Scientist: The binder covers a short helix and its neighbouring loops on a DUF5348 domain-containing protein from Ruminococcus.

The target sequence is MKNYEYNPDDHKFETLGEFKFYLSCGANVGFKYNGVEYGIEGHENKFEIWIYNERFLAEDITLEQTLDFEFDGVKLRDFITTDDVEIIERIM

The starting minibinder, 68 residues long, is SIPDQIAQLAEFVRKENFTEFFRYAEDILEDATPETFEEIYEGVRAEFTNPRHLSIIDVAFAVLKEDQ

Here is the predicted structure of the unmutated complex.
Amino acid sequence: MKNYEYNPDDHKFETLGEFKFYLSCGANVGFKYNGVEYGIEGHENKFEIWIYNERFLAEDITLEQTLDFEFDGVKLRDFITTDDVEIIERIM
Amino acid sequence: SIPDQIAQLAEFVRKENFTEFFRYAEDILEDATPETFEEIYEGVRAEFTNPRHLSIIDVAFAVLKEDQ
Repeated sequence: MKNYEYNPDDHKFETLGEFKFYLSCGANVGFKYNGVEYGIEGHENKFEIWIYNERFLAEDITLEQTLDFEFDGVKLRDFITTDDVEIIERIM
Repeated sequence: SIPDQIAQLAEFVRKENFTEFFRYAEDILEDATPETFEEIYEGVRAEFTNPRHLSIIDVAFAVLKEDQ
């Protein structure tokens, strides 16, 4: 249901486990945080982070490094499941 | 009961309801022994034959196991 219909809850990962699952399955995750749109994608524990239509922020990093990557000084793991972020895309 | 837990997890996989899958799985596995974890994992796998479902289940339980 949540993957095919607009639902306000589809704009949020409820748990860190869910987020790690999507990334581990190779999903593209797009999110907006403090007015900036970011993307994350990875395969086999090698991830890249970018700002949409601008530049890469990181590449060839592990999942743990991705979770600890700081956006405006806040670790991804600390905001990705909160109302501080809007999930734009989580396509597996 | 473990059979009921397996059935519920399998249903979440069939519906691709990963939000509720992880919410429920994290709750029931929080204090699970390794033996119980493996019983649930194997039980959920046994409900499927499609390689796509099996791959999804294996990734999901790898994530759940890492968090123990």

How do they meet?

Colleague: Binder helices 2 and 4 surround the target's Phe21 with Phe18, Phe22, Ile56, Val59 and Ala60. At the edges, binder Arg23 forms a salt bridge with target Glu14, and binder Glu66 and Asp67 pair with target Lys20. All structures and binding changes here are computed, with no measurement to confirm them.

Scientist: Each mutant is compared with the best design so far, the parent sequence. What does E16H do, in the loop before helix 2?

Colleague: It is predicted to bind far more weakly. Binder Glu16 only grazes target Asn3 and Tyr4, yet with histidine the binder cannot be placed reliably. Such light contacts don't explain so large an effect.

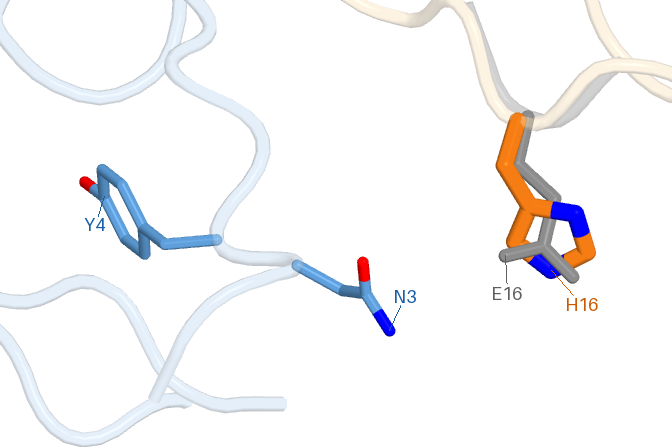
E16H is shown near target Asn3 and Tyr4, with the old side chain gray, the new one orange and target residues blue. These views use one predicted model apiece and draw its polar contacts as dashes; the text counts only contacts that most of the models share.

Scientist: And A60M, in helix 4?

Colleague: Predicted binding is about unchanged. Methionine rests against target Phe21 as alanine does, so the longer chain seems tolerated but finds no new partner. Ala60 stays.

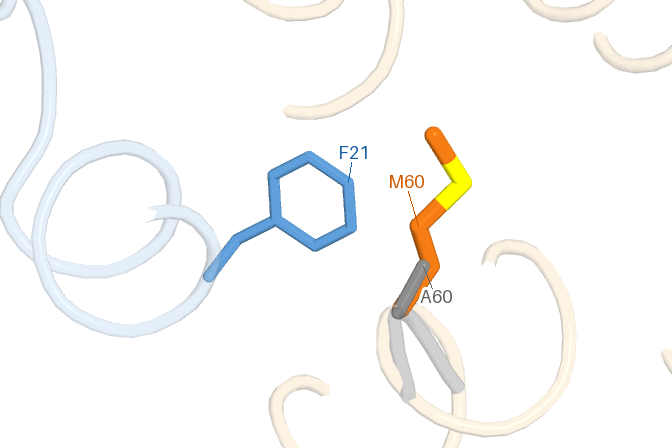
A60M is shown beside target Phe21.

Scientist: Back in the loop, what about E16I?

Colleague: The modelled interface deteriorates. Isoleucine gives up the light touch on target Asn3 and Tyr4, apparently finding no hydrophobic surface to cover. Elsewhere, binder Glu26 gains a hydrogen bond to target Thr15, but binder Phe18 leaves target Tyr22.

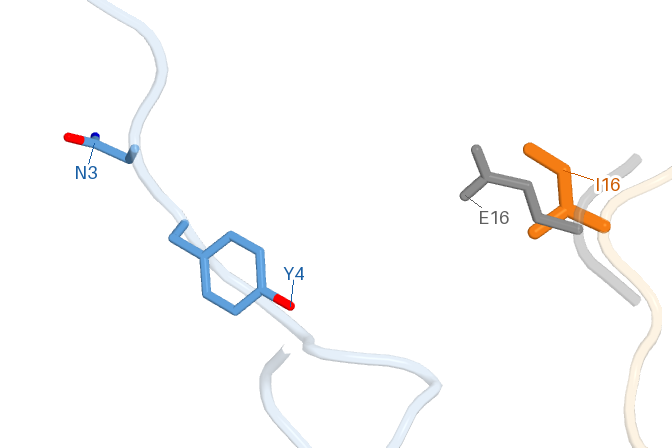
E16I is shown with target Asn3 and Tyr4.

Scientist: How does E20A+I28T fare, both in helix 2?

Colleague: It is predicted to bind more tightly and becomes the parent sequence. Binder Glu20 has no lasting partner, whereas Ala20 brushes target Tyr4. Neither residue at position 28 engages the target. The binder shifts, its Lys15 pairing with target Glu5 and its Arg23 no longer packing against target Glu14. A small, neutral side chain may ease the approach to the tyrosine, but the two mutations aren't separated.

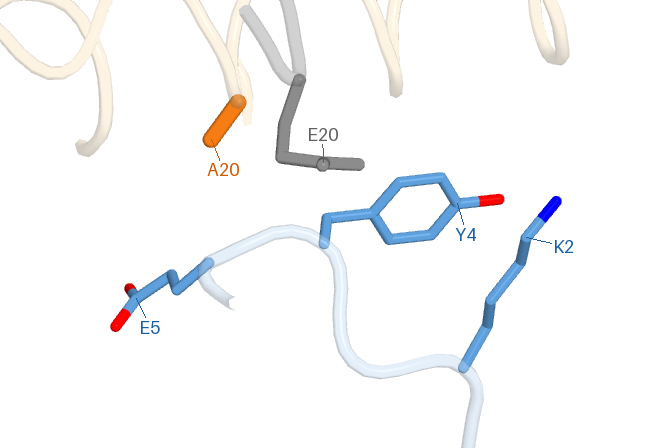
E20A is shown with target Lys2, Tyr4 and Glu5.

Scientist: What happens with F12L+V59K, in helices 1 and 4?

Colleague: The pair is predicted to diminish binding. Binder Phe12 lies against target Tyr4, while leucine only skims that ring and Glu5. Binder Lys59 keeps valine's contacts with target Phe21, Ser24 and Cys25. Either lost aromatic packing or a charge beside the hydrophobic patch could be responsible.

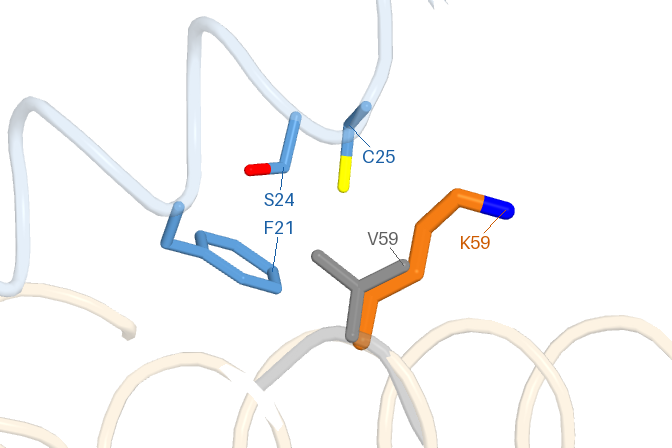
V59K is shown with target Phe21, Ser24 and Cys25.

Scientist: And R23H alone, in helix 2?

Colleague: The modelled interface improves greatly, and this mutation is carried forward. Binder Arg23 lies along target Tyr4 and Tyr6 and pairs with Glu14. Histidine instead nestles among target Tyr4, Glu14 and Glu18, hydrogen-bonding to Glu18. Binder Thr19 gains a hydrogen bond to target Tyr22, binder Phe21 meets the target's own Phe21, and binder Ile56 reaches target Met92. Some contacts go, including binder Lys15's salt bridge, so the benefit may come from a reseating of the whole interface.

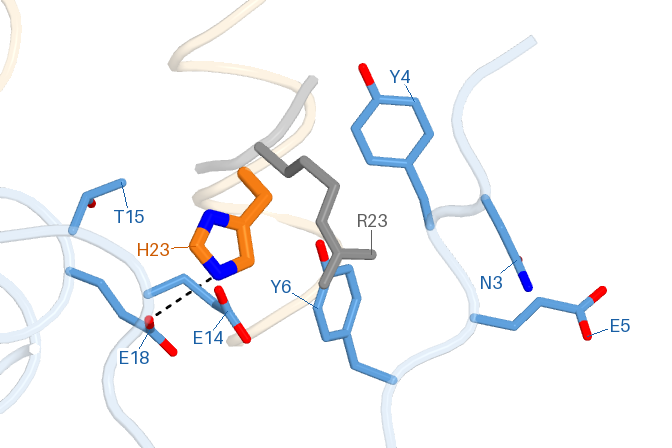
R23H is shown among target residues including Tyr4, Tyr6, Glu14 and Glu18.

Scientist: Does V59I in helix 4 matter?

Colleague: Binding is expected to stay much the same. Both branched side chains touch target Ser24 and Cys25, and the extra carbon reaches nothing new. The parent sequence keeps valine.

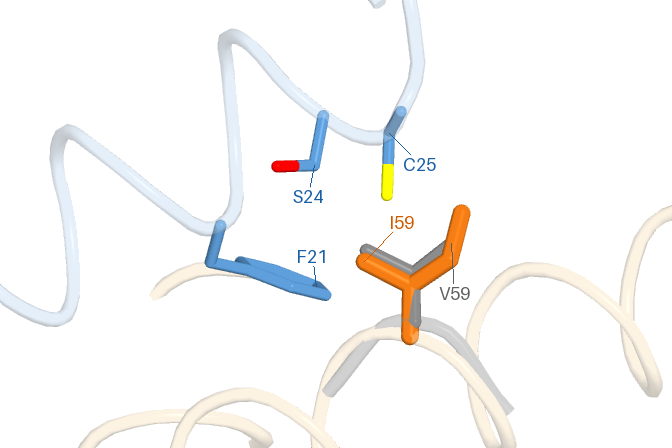
V59I is shown beside target Phe21, Ser24 and Cys25.

Scientist: What about E26D, in helix 2?

Colleague: That mutant is predicted to bind far worse. Binder Glu26 sits against target Thr15 and hydrogen-bonds to it, while the mutant has no dependable placement. Aspartate keeps the charge but is one carbon shorter, which suggests that reach matters.

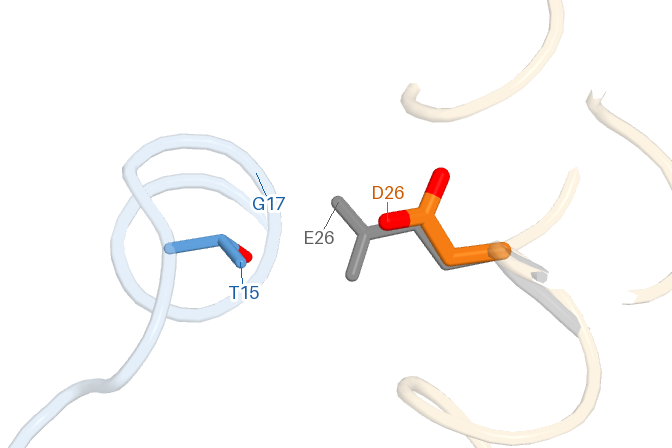
E26D is overlaid on the parent sequence's pose, near target Thr15 and Gly17.

Scientist: How about A20G+H23R+V59A, across helices 2 and 4?

Colleague: The modelled interface deteriorates sharply. Binder Gly20 loses alanine's packing on target Tyr4. Binder Arg23 has only a salt bridge to target Glu14, and binder Ala59 touches target Phe21 instead of Ser24 and Cys25. The contacts gained elsewhere with His23 also disappear. Glycine may loosen the helix too, but no single mutation can be blamed.

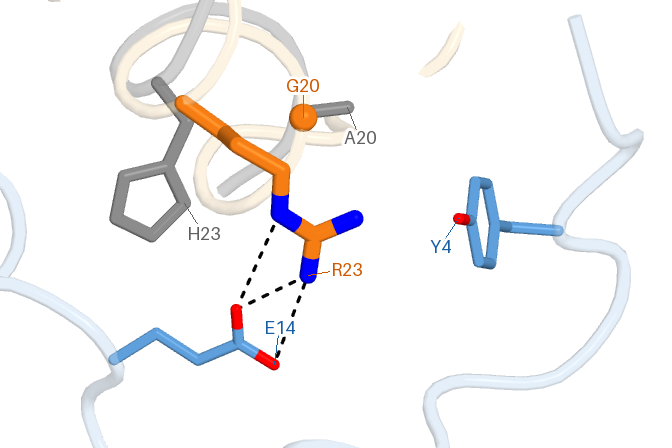
H23R+A20G is shown near target Tyr4 and Glu14, with the old binder overlaid on the new pose.

Scientist: In the same helices, what does F18V+E26V+V63D do?

Colleague: It is predicted to bind much more weakly, with no trustworthy arrangement of the complex. In the parent sequence, binder Phe18 covers target Phe21 and Met92, binder Glu26 bonds to target Thr15, and binder Val63 meets target Gly17 and Lys20. The mutations remove a ring, remove a hydrogen-bond acceptor and put charge at a packing site, and any of these could hurt.

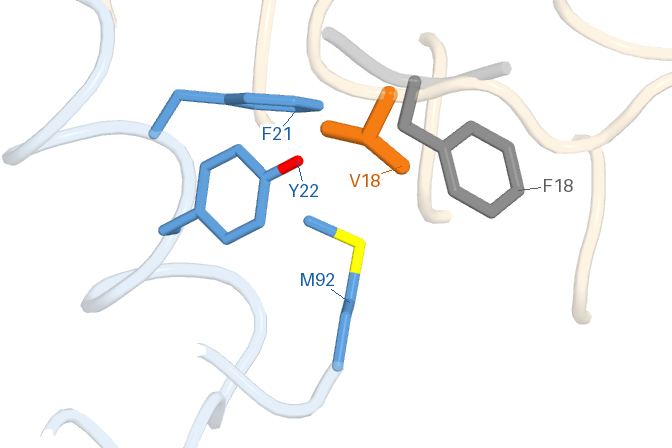
F18V is overlaid on the parent sequence's pose, with target Phe21, Tyr22 and Met92.

Scientist: And F22A+D27H, both in helix 2?

Colleague: Together they are predicted to diminish binding severely. Binder Phe22 spans target Gly17, Glu18 and Phe21, while binder Asp27 pairs with target Lys2 and hydrogen-bonds to target Tyr4. The mutant's position is uncertain. Alanine probably leaves a cavity, and histidine lacks the negative charge, but their shares are unknown.

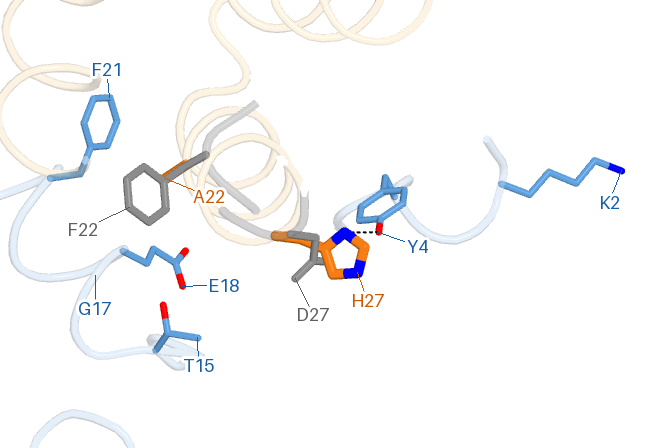
F22A+D27H is shown with target residues including Lys2, Tyr4, Gly17, Glu18 and Phe21.

Scientist: What of F12V+F22Y+I56W, in helices 1, 2 and 4?

Colleague: It is predicted to bind far worse, and no convincing complex emerges. Valine may fall short of target Tyr4, which binder Phe12 touches. Tyrosine adds a hydroxyl where binder Phe22 meets the target helix, and tryptophan may crowd binder Ile56's place against target Phe21 and Met92. These possibilities can't be told apart.

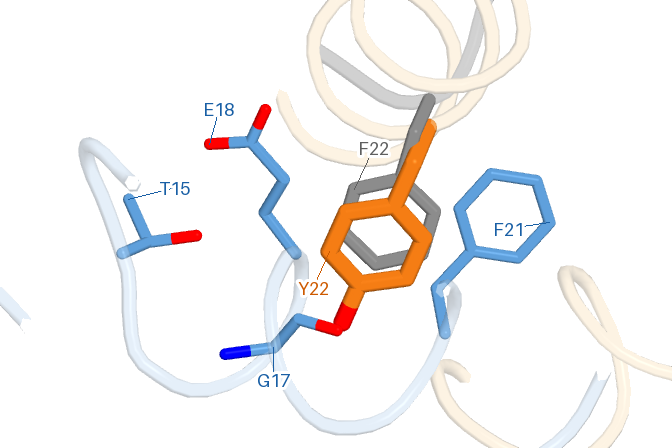
F22Y is overlaid on the parent sequence's pose, with target Thr15, Gly17, Glu18 and Phe21.

Scientist: How does E26K in helix 2 compare?

Colleague: It is predicted to bind more weakly. Lysine still touches target Thr15 but loses glutamate's hydrogen bond, and binder Val63 and Asp67 let go of target Lys20. Taken with E26D, this suggests the position needs both length and an acceptor.

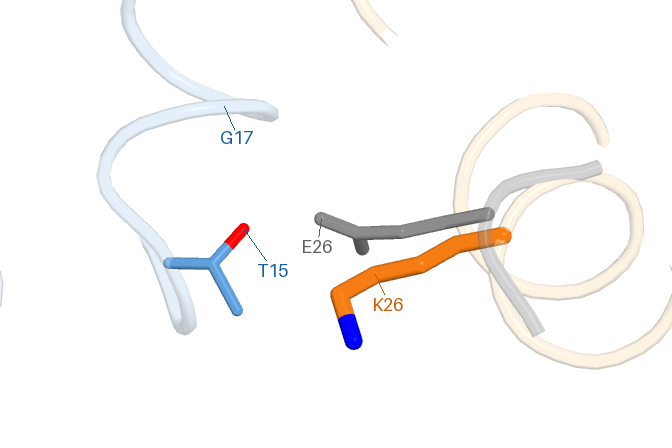
E26K is shown beside target Thr15 and Gly17.

Scientist: And F12M+A20V, in helices 1 and 2?

Colleague: The modelled interface deteriorates badly, leaving the binding mode unresolved. Binder Phe12 and Ala20 both lean on target Tyr4 in the parent sequence. Methionine lacks the flat ring, and valine is bulkier and less suited to a helix than alanine, so either might spoil that fit.

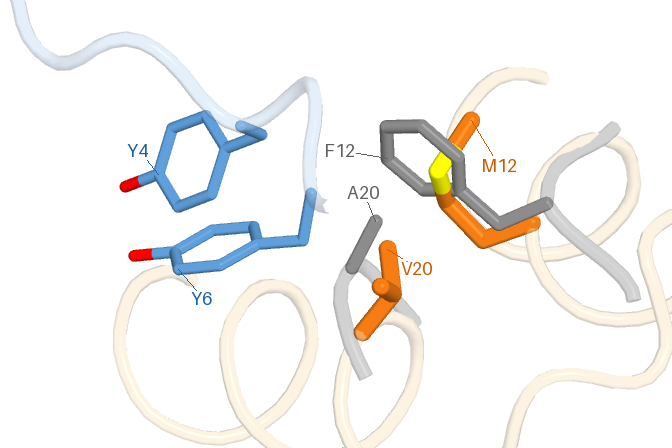
A20V+F12M is overlaid on the parent sequence's pose, near target Tyr4 and Tyr6.

Scientist: What does F21M+H23R+D67Q do, in helices 2 and 4?

Colleague: It is predicted to boost binding and becomes the parent sequence. Binder Met21 keeps the contact with target Phe21, while binder Gln67 trades the salt bridge with target Lys20 for a glancing touch on Gly17. Binder Arg23 keeps histidine's packing partners, forms a salt bridge with target Glu18 and hydrogen-bonds to the backbone of target Glu5 and Lys12, despite the positive target Arg90 nearby. Arginine lacks this network in the earlier designs, so its value seems to depend on its surroundings. The credit belongs to the combination.

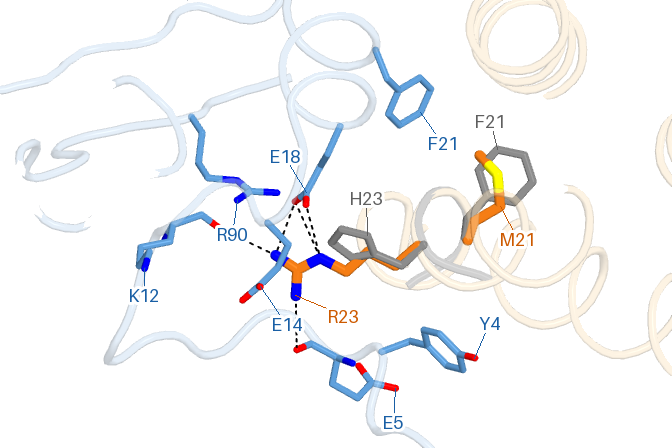
H23R+F21M is shown with target residues including Glu5, Lys12, Glu18, Phe21 and Arg90.

Scientist: And L9I+I40V+V59I, in helices 1, 3 and 4?

Colleague: Predicted binding holds about level, so the parent sequence stands. Binder positions 9 and 40 have no persistent target contact before or after, and Ile59 meets target Ser24 and Cys25 just as valine does.

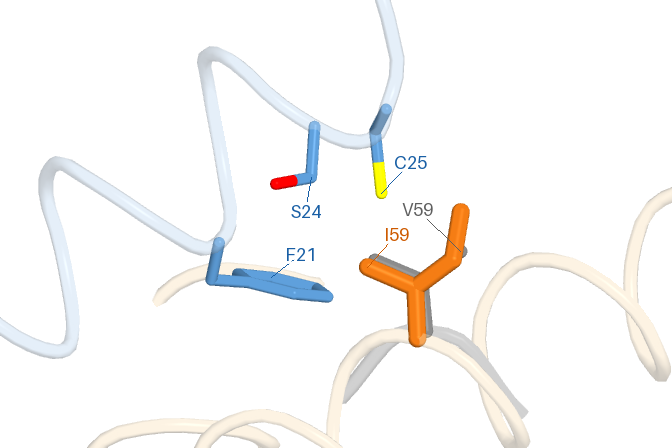
V59I is shown with target Phe21, Ser24 and Cys25.

Scientist: Which design comes out best overall?

Colleague: The one carrying E20A+F21M+I28T+D67Q, with position 23 back at its original arginine. It is predicted to bind far better than the start, and its interface is modelled with confidence.

Its sequence is SIPDQIAQLAEFVRKENFTAMFRYAEDTLEDATPETFEEIYEGVRAEFTNPRHLSIIDVAFAVLKEQQ

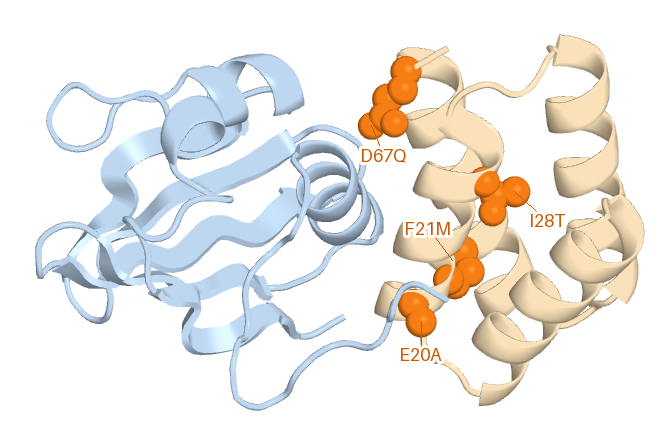
The final complex shows the target in pale blue and the binder in pale orange, with side chains that differ from the start as orange spheres.

Scientist: So what does this target want from a binder?

Colleague: The predictions favor a hydrophobic cradle for target Phe21, built from binder Phe18, Met21, Phe22, Ile56 and Ala60, with Val59 and Val63 covering more of the target helix. Isoleucine at 59 or methionine at 60 is tolerated without gain. Near target Tyr4, they favor a small Ala20 and an aromatic Phe12 on the binder, although that evidence comes from combined mutations.

Around this core they favor well-placed polar groups: binder Glu26 for target Thr15, binder Asp27 for target Lys2 and Tyr4, binder Thr19 for target Tyr22 and Arg90, and binder Glu66 for target Lys20. Binder position 23 does best when it engages target Glu18, as histidine or, in a suitable setting, arginine.

They argue against shortening binder Glu26 or reversing its charge, and against histidine or isoleucine at 16. Less certainly, because the mutations come in groups, they disfavor replacing the phenylalanines at 12, 18 and 22, glycine or valine at 20, tryptophan at 56, and charge at 59 or 63.